The target is an ABC transporter ATP-binding protein from Anaerococcus, or possibly one domain of it.

Target sequence: MDIYEKISIVAQKPMIFRDSILANIVLFEDESEIDFEKLNDAIKRSGLSSLIDNLKEGYNTIIKDAGSNLSGGEMQRIEIARALYKDCQIILIDEATSALDLKMARDIEEIFASLDKTLISISHRRDIDYSKYYGKIIEIKDKKTEEISVNKM

Starting minibinder sequence: SSYTYDPKNGILIVDVTADFFEDVFVMGKDGPDQGFDDTVSIVDNPKKVVITFHFKNDDGELIIVIVIDDDQGKATITIIDDPDDFDIDDYLN

The two are predicted to dock like this:
């Protein structure tokens, strides 16, 4: 099994294409091969249900230039749905909330924490109490490491 | 950040470009069928921190090496799916 099949990545800058929300989640899979049960689960678990239910064309809605008609949090949720649709057991989270305001960043971290996936996250954001979301926290400060004890979840 | 994926050799490199060596968190959460292995190792030296996560499950083995290099202001994540390809000394220069 290739490494690409073992890990999904949620990146700092969401890679959102000028195409439908559906296409952005399934990454241009043939329509005959789309697993709609898995798609609907990904939409629900990424917190996109409310957005999609309020759109006239639902997940067929076209996203414009780099997600210009979406908030940063909405774009990040689409990347989470993409990762869930890929359905790898490990999600690597690379500065996914760095460009979001604090409220939106907390909402996104709550989504990650609710997933039934192994997470590895890197962030230099310091205004979040990560012990609410992660079971192991390693702080690198002044070229030294400190492991912060948390309750395992 | 930027990605270099070599599926032929089972290597994914994620280049995290933040000016941050002193303010970075590396965090983990266990999934239902996978967890962080007790073999998390941390090597501190004047130039870098190397953090290694070693995952095993029924499907195989995965090694995730996170290098935080103060001199370059960078973090690099290397993902290795063959333990025979892993040599910690390659990361400790």
């Amino acid at each position: 099994m290739d490494i690409y099949e073992k890990i999904s990545i949620v990146a700092q800058k969401p890679m959102i294409f000028r195409d439908s929300i559906l296409a952005n989640i399934v990454l241009f899979e043939d329509e005959s091969e789309i697993d709609f049960e898995k798609l609907n689960d990904a939409i629900k678990r990424s917190g996109l249900s409310s957005l999609i239910d309020n759109l006239k064309e639902g997940y067929n809605t076209i996203i414009k230039d780099a997600g210009s008609n979406l908030s940063g949090g909405e774009m990040q949720r689409i990347e989470i749905a993409r990762a869930l649709y890929k359905d790898c057991q490990i999600i690597l989270i690379d500065e996914a909330t760095s460009a979001l305001d604090l409220k939106m960043a907390r909402d996104i971290e709550e989504i990650f924490a609710s997933l039934d996936k192994t997470l590895i996250s890197i962030s230099h954001r310091r205004d979040i109490d990560y012990s609410k979301y992660y079971g192991k926290i390693i702080e690198i400060k002044d070229k030294k490491t400190e492991e912060i004890s948390v309750n395992k979840m | 950040s930027s990605y270099t994926y070599d599926p032929k050799n089972g290597i994914l490199i994620v280049d995290v470009t933040a000016d941050f060596f002193e303010d970075v968190f590396v965090m983990g959460k266990d999934g239902p069928d996978q967890g962080f292995d007790d073999t998390v190792s941390i090597v501190d030296n004047p130039k870098k921190v190397v953090i290694t996560f070693h995952f095993k499950n029924d499907d195989g083995e995965l090694i995730i090496v996170i290098v935080i290099d103060d001199d370059q202001g960078k973090a690099t994540i290397t993902i290795i799916d063959d333990p025979d390809d892993f040599d910690i000394d390659d990361y400790l220069n």

All structures and mutation effects described here are computed predictions, not measurements.

Round 1 pairs K29H with I64V, and per the model the pair probably impairs recognition of the target. In the starting binder, K29 lies against target A113 and L119, pairs its backbone with L119, and hydrogen-bonds to the backbone of target L115 and K117. Binder I64 rests on target I120. The variant cannot be placed reliably on the target, and the loss cannot be assigned to either mutation alone. Neither is kept.

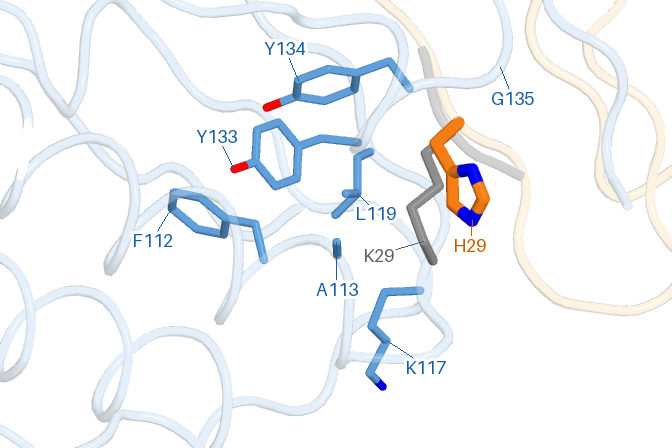
Binder K29H near target A113, K117 and L119, with the old side chain in gray, the new one in orange and target residues in blue. These views use one predicted model apiece and draw its polar contacts as dashes; the discussion ignores those that don't recur across predictions.

Round 2 combines L12P and D81A, which are predicted to leave the binder holding the target about as tightly. Binder L12, in strand 2, sits against target I9, and the binder's loop residue D81 against target I3. Their replacements only graze target I3, and binder Q34 loses its hydrogen bond to target Q89. These contacts seem to matter little in this design. The start remains the best design so far.

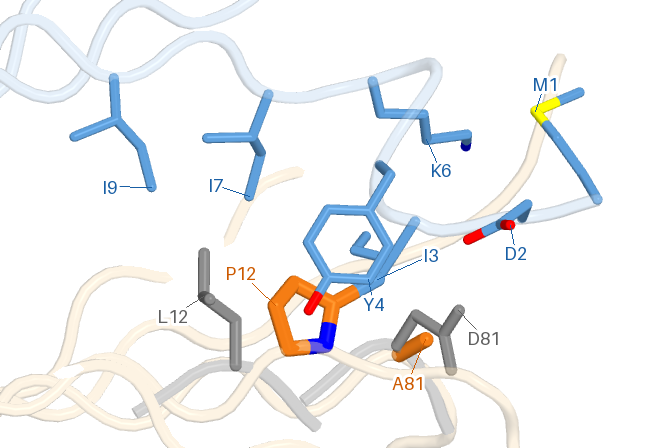
Binder L12P and D81A with target I3, Y4, I7 and I9.

In round 3, the model says M27E weakens the interface. Binder M27, in strand 3, pairs its backbone with target S121 and nestles among target S121, Y130, Y134 and I137. The variant has no dependable predicted position. A likely reason is that these largely nonpolar surroundings suit methionine and offer a carboxylate little in exchange for its lost water. M27 stays.

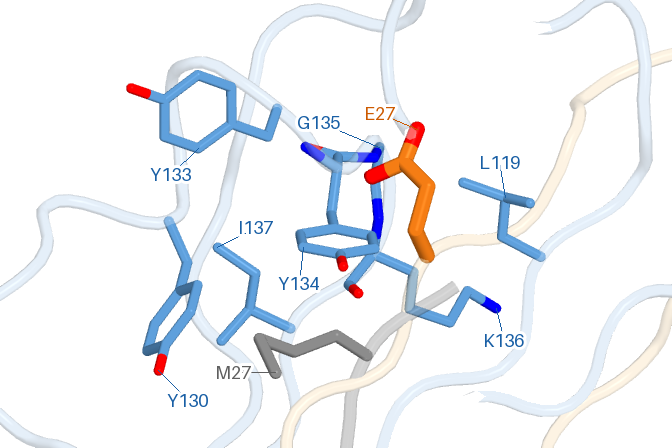
Binder M27E, laid onto the earlier design's pose, with target Y130, Y134 and I137.

Round 4 makes Y5V, and the predicted verdict is destabilizing for binding. Binder Y5, in strand 1, covers I3 and Y4 of the target's N-terminal helix and hydrogen-bonds to the backbone of that Y4. Valine is much shorter and has no hydroxyl, so it presumably does neither job well, although the variant's placement is too uncertain to confirm this. The mutation is dropped.

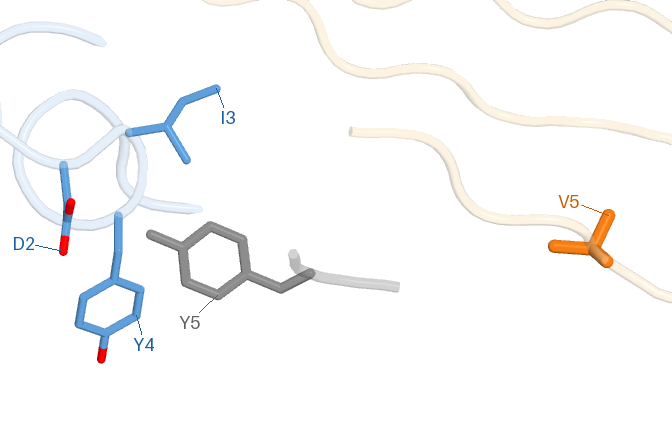
Binder Y5V, laid onto the earlier design's pose, with target D2, I3 and Y4.

Round 5 tries Y3L, which per the model probably lowers affinity. Binder Y3, on the same strand, lies against target I9 and A11. With leucine, the model settles on no clear arrangement of the complex. This suggests that being hydrophobic is not enough here, and that the ring's reach or flat shape matters. Y3 is retained.

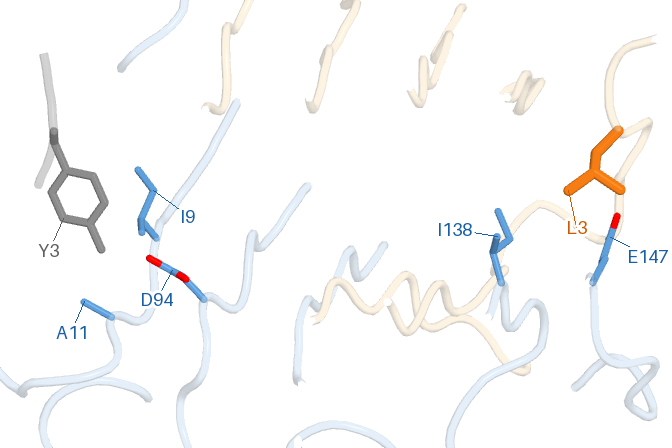
Binder Y3L, laid onto the earlier design's pose, with target I9, A11 and D94.

The thing to know about D38E, in round 6, is that it is predicted to strengthen the interaction. Neither aspartate nor glutamate at this strand 4 position touches the target consistently. Elsewhere, binder L12 takes up a contact with target I3 while binder L62 gives one up. The contacts do not explain the gain. The D38E variant becomes the best design so far.

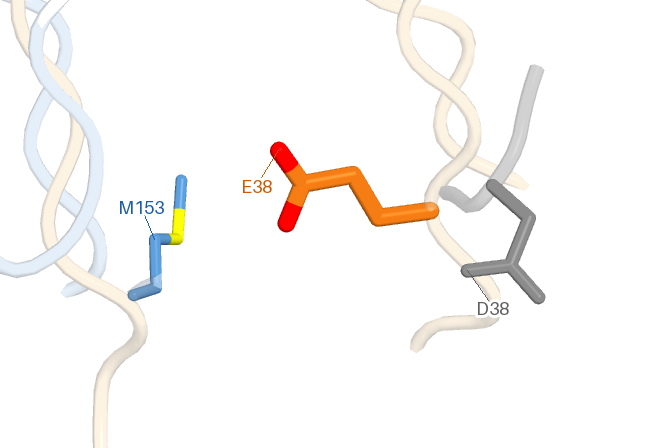
Binder D38E and target M153, with the old binder laid onto the new pose.

Round 7 tests I42L, and per the model it probably impairs recognition. Binder I42, also in strand 4, leans on target I138, whereas leucine keeps no consistent contact. The two side chains are the same size, so the difference plausibly comes from shape: isoleucine branches next to the backbone and generally suits strands better. I42 stays.

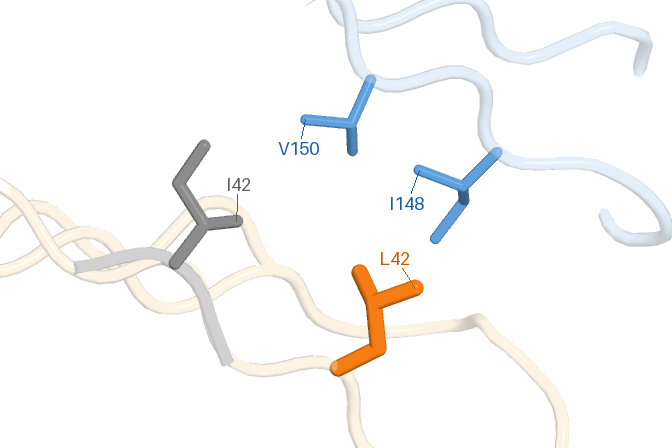
Binder I42L and target I148 and V150, with the old binder laid onto the new pose.

In round 8, K29L is expected to leave the binder holding the target far less tightly. Binder K29 runs along target A113, L119 and Y134 and hydrogen-bonds to the backbone of the target loop at L115 and K117. The leucine variant has no reliable placement. Leucine offers a nonpolar surface but lacks lysine's length and amino group, so reaching that loop is probably important. Round 1 fits this reading, though it does not isolate K29H. The lysine is kept.

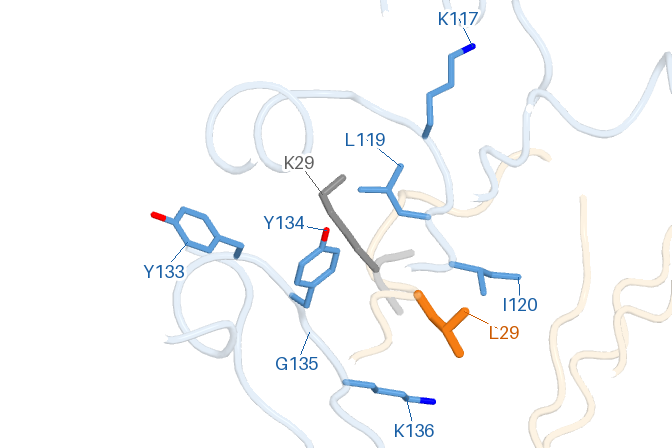
Binder K29L with target K117, L119 and Y134.

In round 9, the model says G28L strengthens the interface. Binder G28, in strand 3, makes backbone hydrogen bonds with target G135 and K136. Leucine preserves them and adds side-chain contact with that K136. It may also steady the strand, since glycine is unusually flexible. G28L joins D38E in the best design so far.

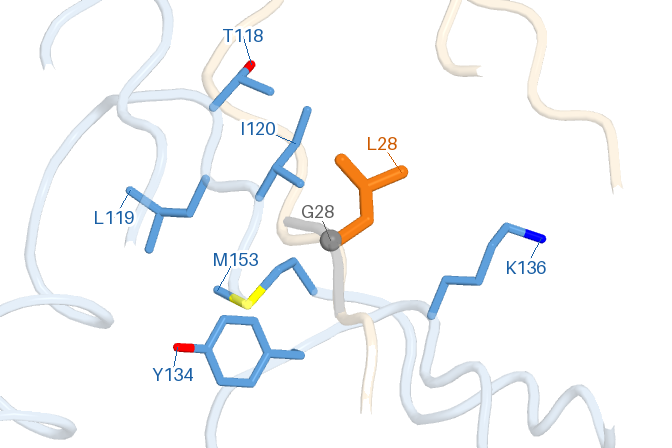
Binder G28L with target T118, I120, Y134 and K136.

Round 10 makes F36E, and the computed verdict is destabilizing for binding. F36, in a binder loop, only brushes target Q89, and glutamate finds no lasting partner. Other contacts shift both ways: binder Y5 and D44 gain target D2 and T145, respectively, while binder L12 and D23 lose their packing against target Y4 and R126. The position may prefer a nonpolar side chain, but the contacts give no clear cause. F36E is set aside.

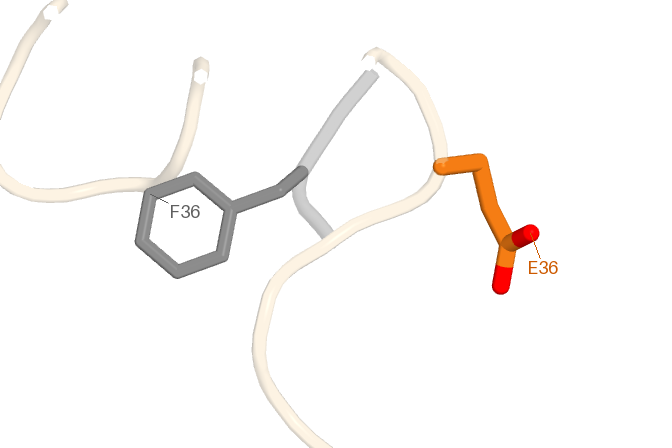
Binder F36E, with the old binder laid onto the new pose and no target residue close enough to draw.

Round 11 tries F25E, which per the model probably does little to affinity. Binder F25, in strand 3, lies against target R126, Y130 and E139. Glutamate keeps the backbone pairing with target S123, forms a salt bridge with target R126 and touches target I137. It also loses target Y130 and brings its negative charge close to target E139. The gains and costs appear to cancel, and the mutation is not carried forward.

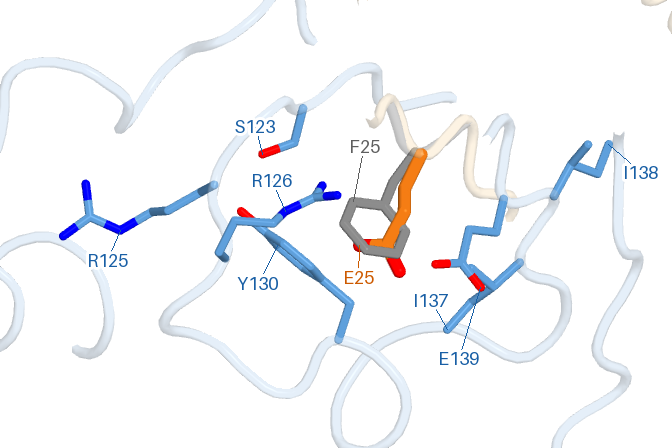
Binder F25E with target S123, R126, Y130, I137 and E139.

The thing to know about round 12's F36L is that it strengthens the modelled interaction. Where phenylalanine just skims target Q89, leucine settles against target I90. Binder Y3 gains a hydrogen bond to target D94 as binder V16 leaves that residue, and binder V24 and V26 take over target I122 from binder I66 and I77. Together with F36E, this suggests that position 36 suits a nonpolar side chain more compact than phenylalanine, though the wider rearrangement may contribute. F36L is carried forward.

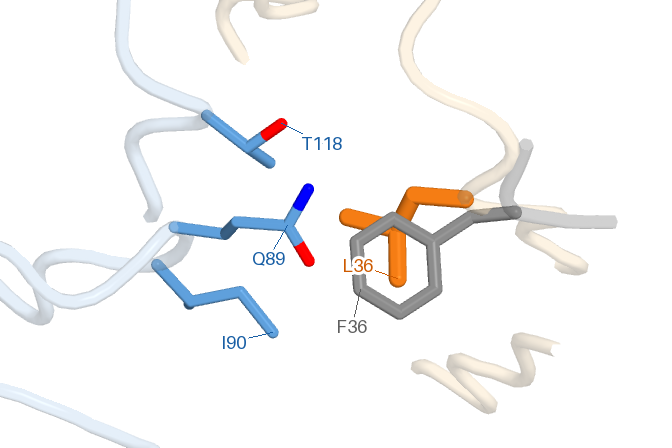
Binder F36L with target Q89, I90 and T118.

Round 13 pairs F21G with D23E, and per the model they probably enhance recognition. F21, in a binder loop, has no consistent target contact, and glycine there only grazes target H124. Binder E23 keeps the aspartate's salt bridge to target R126 and its contact with target K141. It now also rests against target E139, whose like charge remains close. Elsewhere, binder Q34 gains a backbone hydrogen bond to target Q89, binder D59 meets target M1, and binder E22 nears the like-charged target D142. A freer loop or a longer acidic side chain could help, but neither mutation is tested alone. Both enter the best design so far.

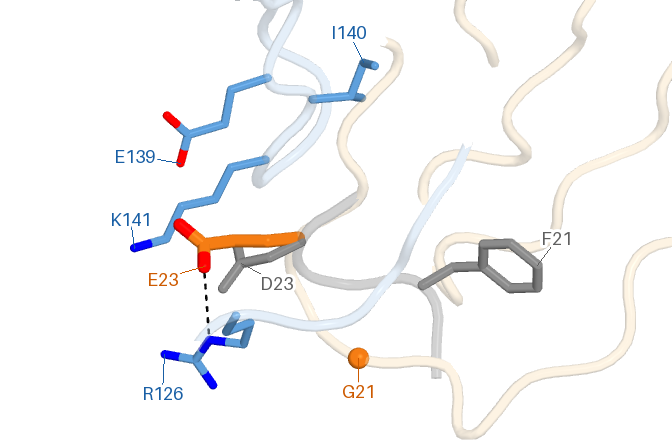
Binder F21G and D23E with target R126, E139, I140 and K141.

In round 14, F20S is predicted to leave the binder holding the target less tightly. The binder's loop residue F20 rests on target H124, and the small, polar serine does not maintain that contact. Binder V24 also loses its packing against target I140, and the contacts just gained by binder Q34 and D59 disappear, although binder V40 picks up target K136. The ring probably helps anchor this loop. F20 stays.

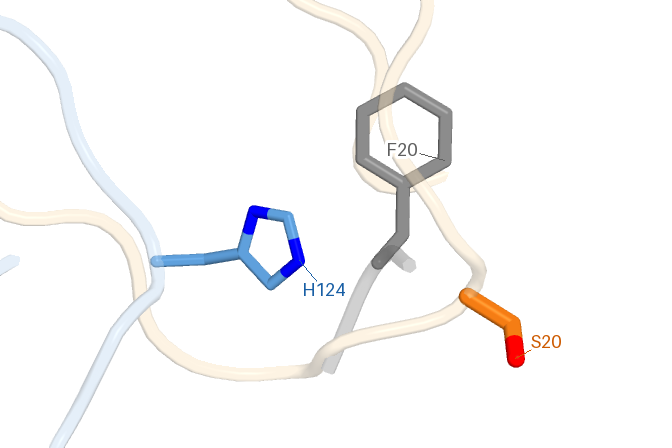
Binder F20S with target H124.

In round 15, the model says Y3R weakens the interface. Binder Y3 by now both touches target I9 and hydrogen-bonds to target D94. Arginine still reaches I9, but loses the hydrogen bond and forms no salt bridge with D94 despite the opposite charge. The same contacts of binder V24, Q34 and D59 are lost as in round 14. Since leucine also fares worse here, tyrosine's rigid ring, perhaps with its hydroxyl, seems to be what fits. Y3R is dropped.

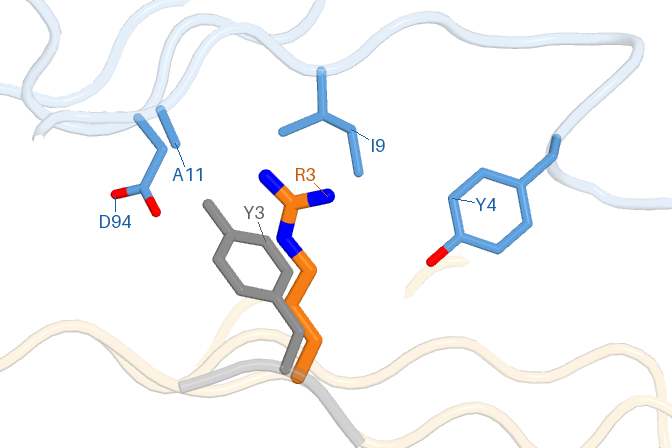
Binder Y3R with target Y4, I9, A11 and D94.

Round 16 makes I77M, and the predicted verdict is strongly destabilizing for binding. Binder I77, in strand 7, sits on target L92. Methionine keeps that contact and extends to target I122, which binder V16 and I66 now touch as well. However, binder V24 and V26 lose that same I122, and binder Y3 loses its hydrogen bond to target D94, undoing much of the rearrangement from round 12. The longer side chain may disturb how strand 3 is seated, at a cost the added contacts do not repay. I77 is retained.

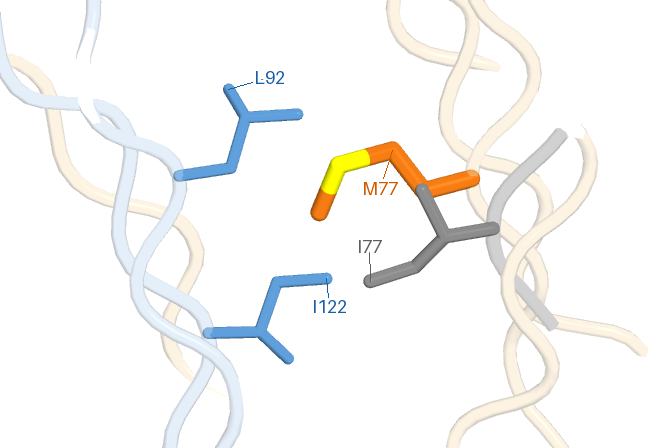
Binder I77M with target L92 and I122.

Round 17 tries V26Q, which per the model probably lowers affinity by a large margin. Like valine, glutamine touches target I122 and pairs its backbone with target I138, so the local contacts do not explain the drop. Farther away, binder Y3 loses its bond to target D94 and binder A18 leaves target H124, while other contacts form, including binder Y5 with target D2. One plausible cost is placing a polar amide among the target's isoleucines instead of a nonpolar residue that favors strands. V26 stays.

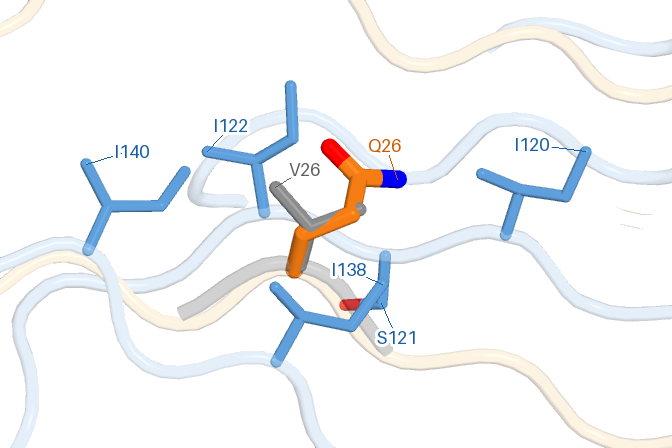
Binder V26Q with target I120, I122, I138 and I140.

The best design overall comes from round 13 and carries F21G, D23E, G28L, F36L and D38E. It ranks far above the start, and its interface is predicted with confidence.

Final sequence: SSYTYDPKNGILIVDVTADFGEEVFVMLKDGPDQGLDETVSIVDNPKKVVITFHFKNDDGELIIVIVIDDDQGKATITIIDDPDDFDIDDYLN

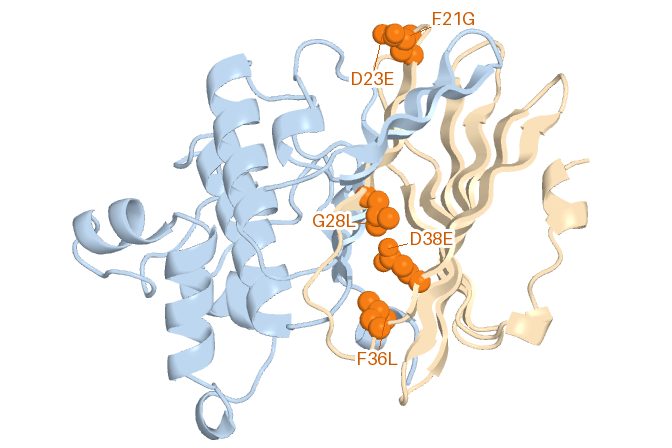
The whole final complex, with the target in pale blue, the binder in pale orange and the side chains that differ from the start as orange spheres.

The predictions favor a binder built around strand 3, residues 23 to 29, whose backbone pairs with the target along both L119 to S123 and G135 to I140. On that binder strand they favor a compact nonpolar valine at 26, methionine at 27 against the target's tyrosines, leucine over glycine at 28, and lysine at 29 to reach the backbone near target L115. Binder position 25 accepts either phenylalanine or glutamate beside target R126. Binder E23 bridges to the same arginine, although its advantage over aspartate is seen only together with G21.

Around that strand, the predictions favor aromatic binder residues: Y3 by target I9 and D94, Y5 on the target's N-terminal helix, and F20 on target H124. They also favor closely fitted aliphatic ones, with binder L36 on target I90, binder I42 on target I138 and binder I77 on target L92. Binder E38 is preferred to aspartate without an evident structural reason. In the binder, the predictions argue against acidic residues at 27 and 36, a polar amide at 26, leucine at 29, and removal of the rings at 3, 5 and 20. They also discourage treating hydrophobic side chains as interchangeable, since isoleucine is favored over leucine at 42 and, by a wide margin, over methionine at 77.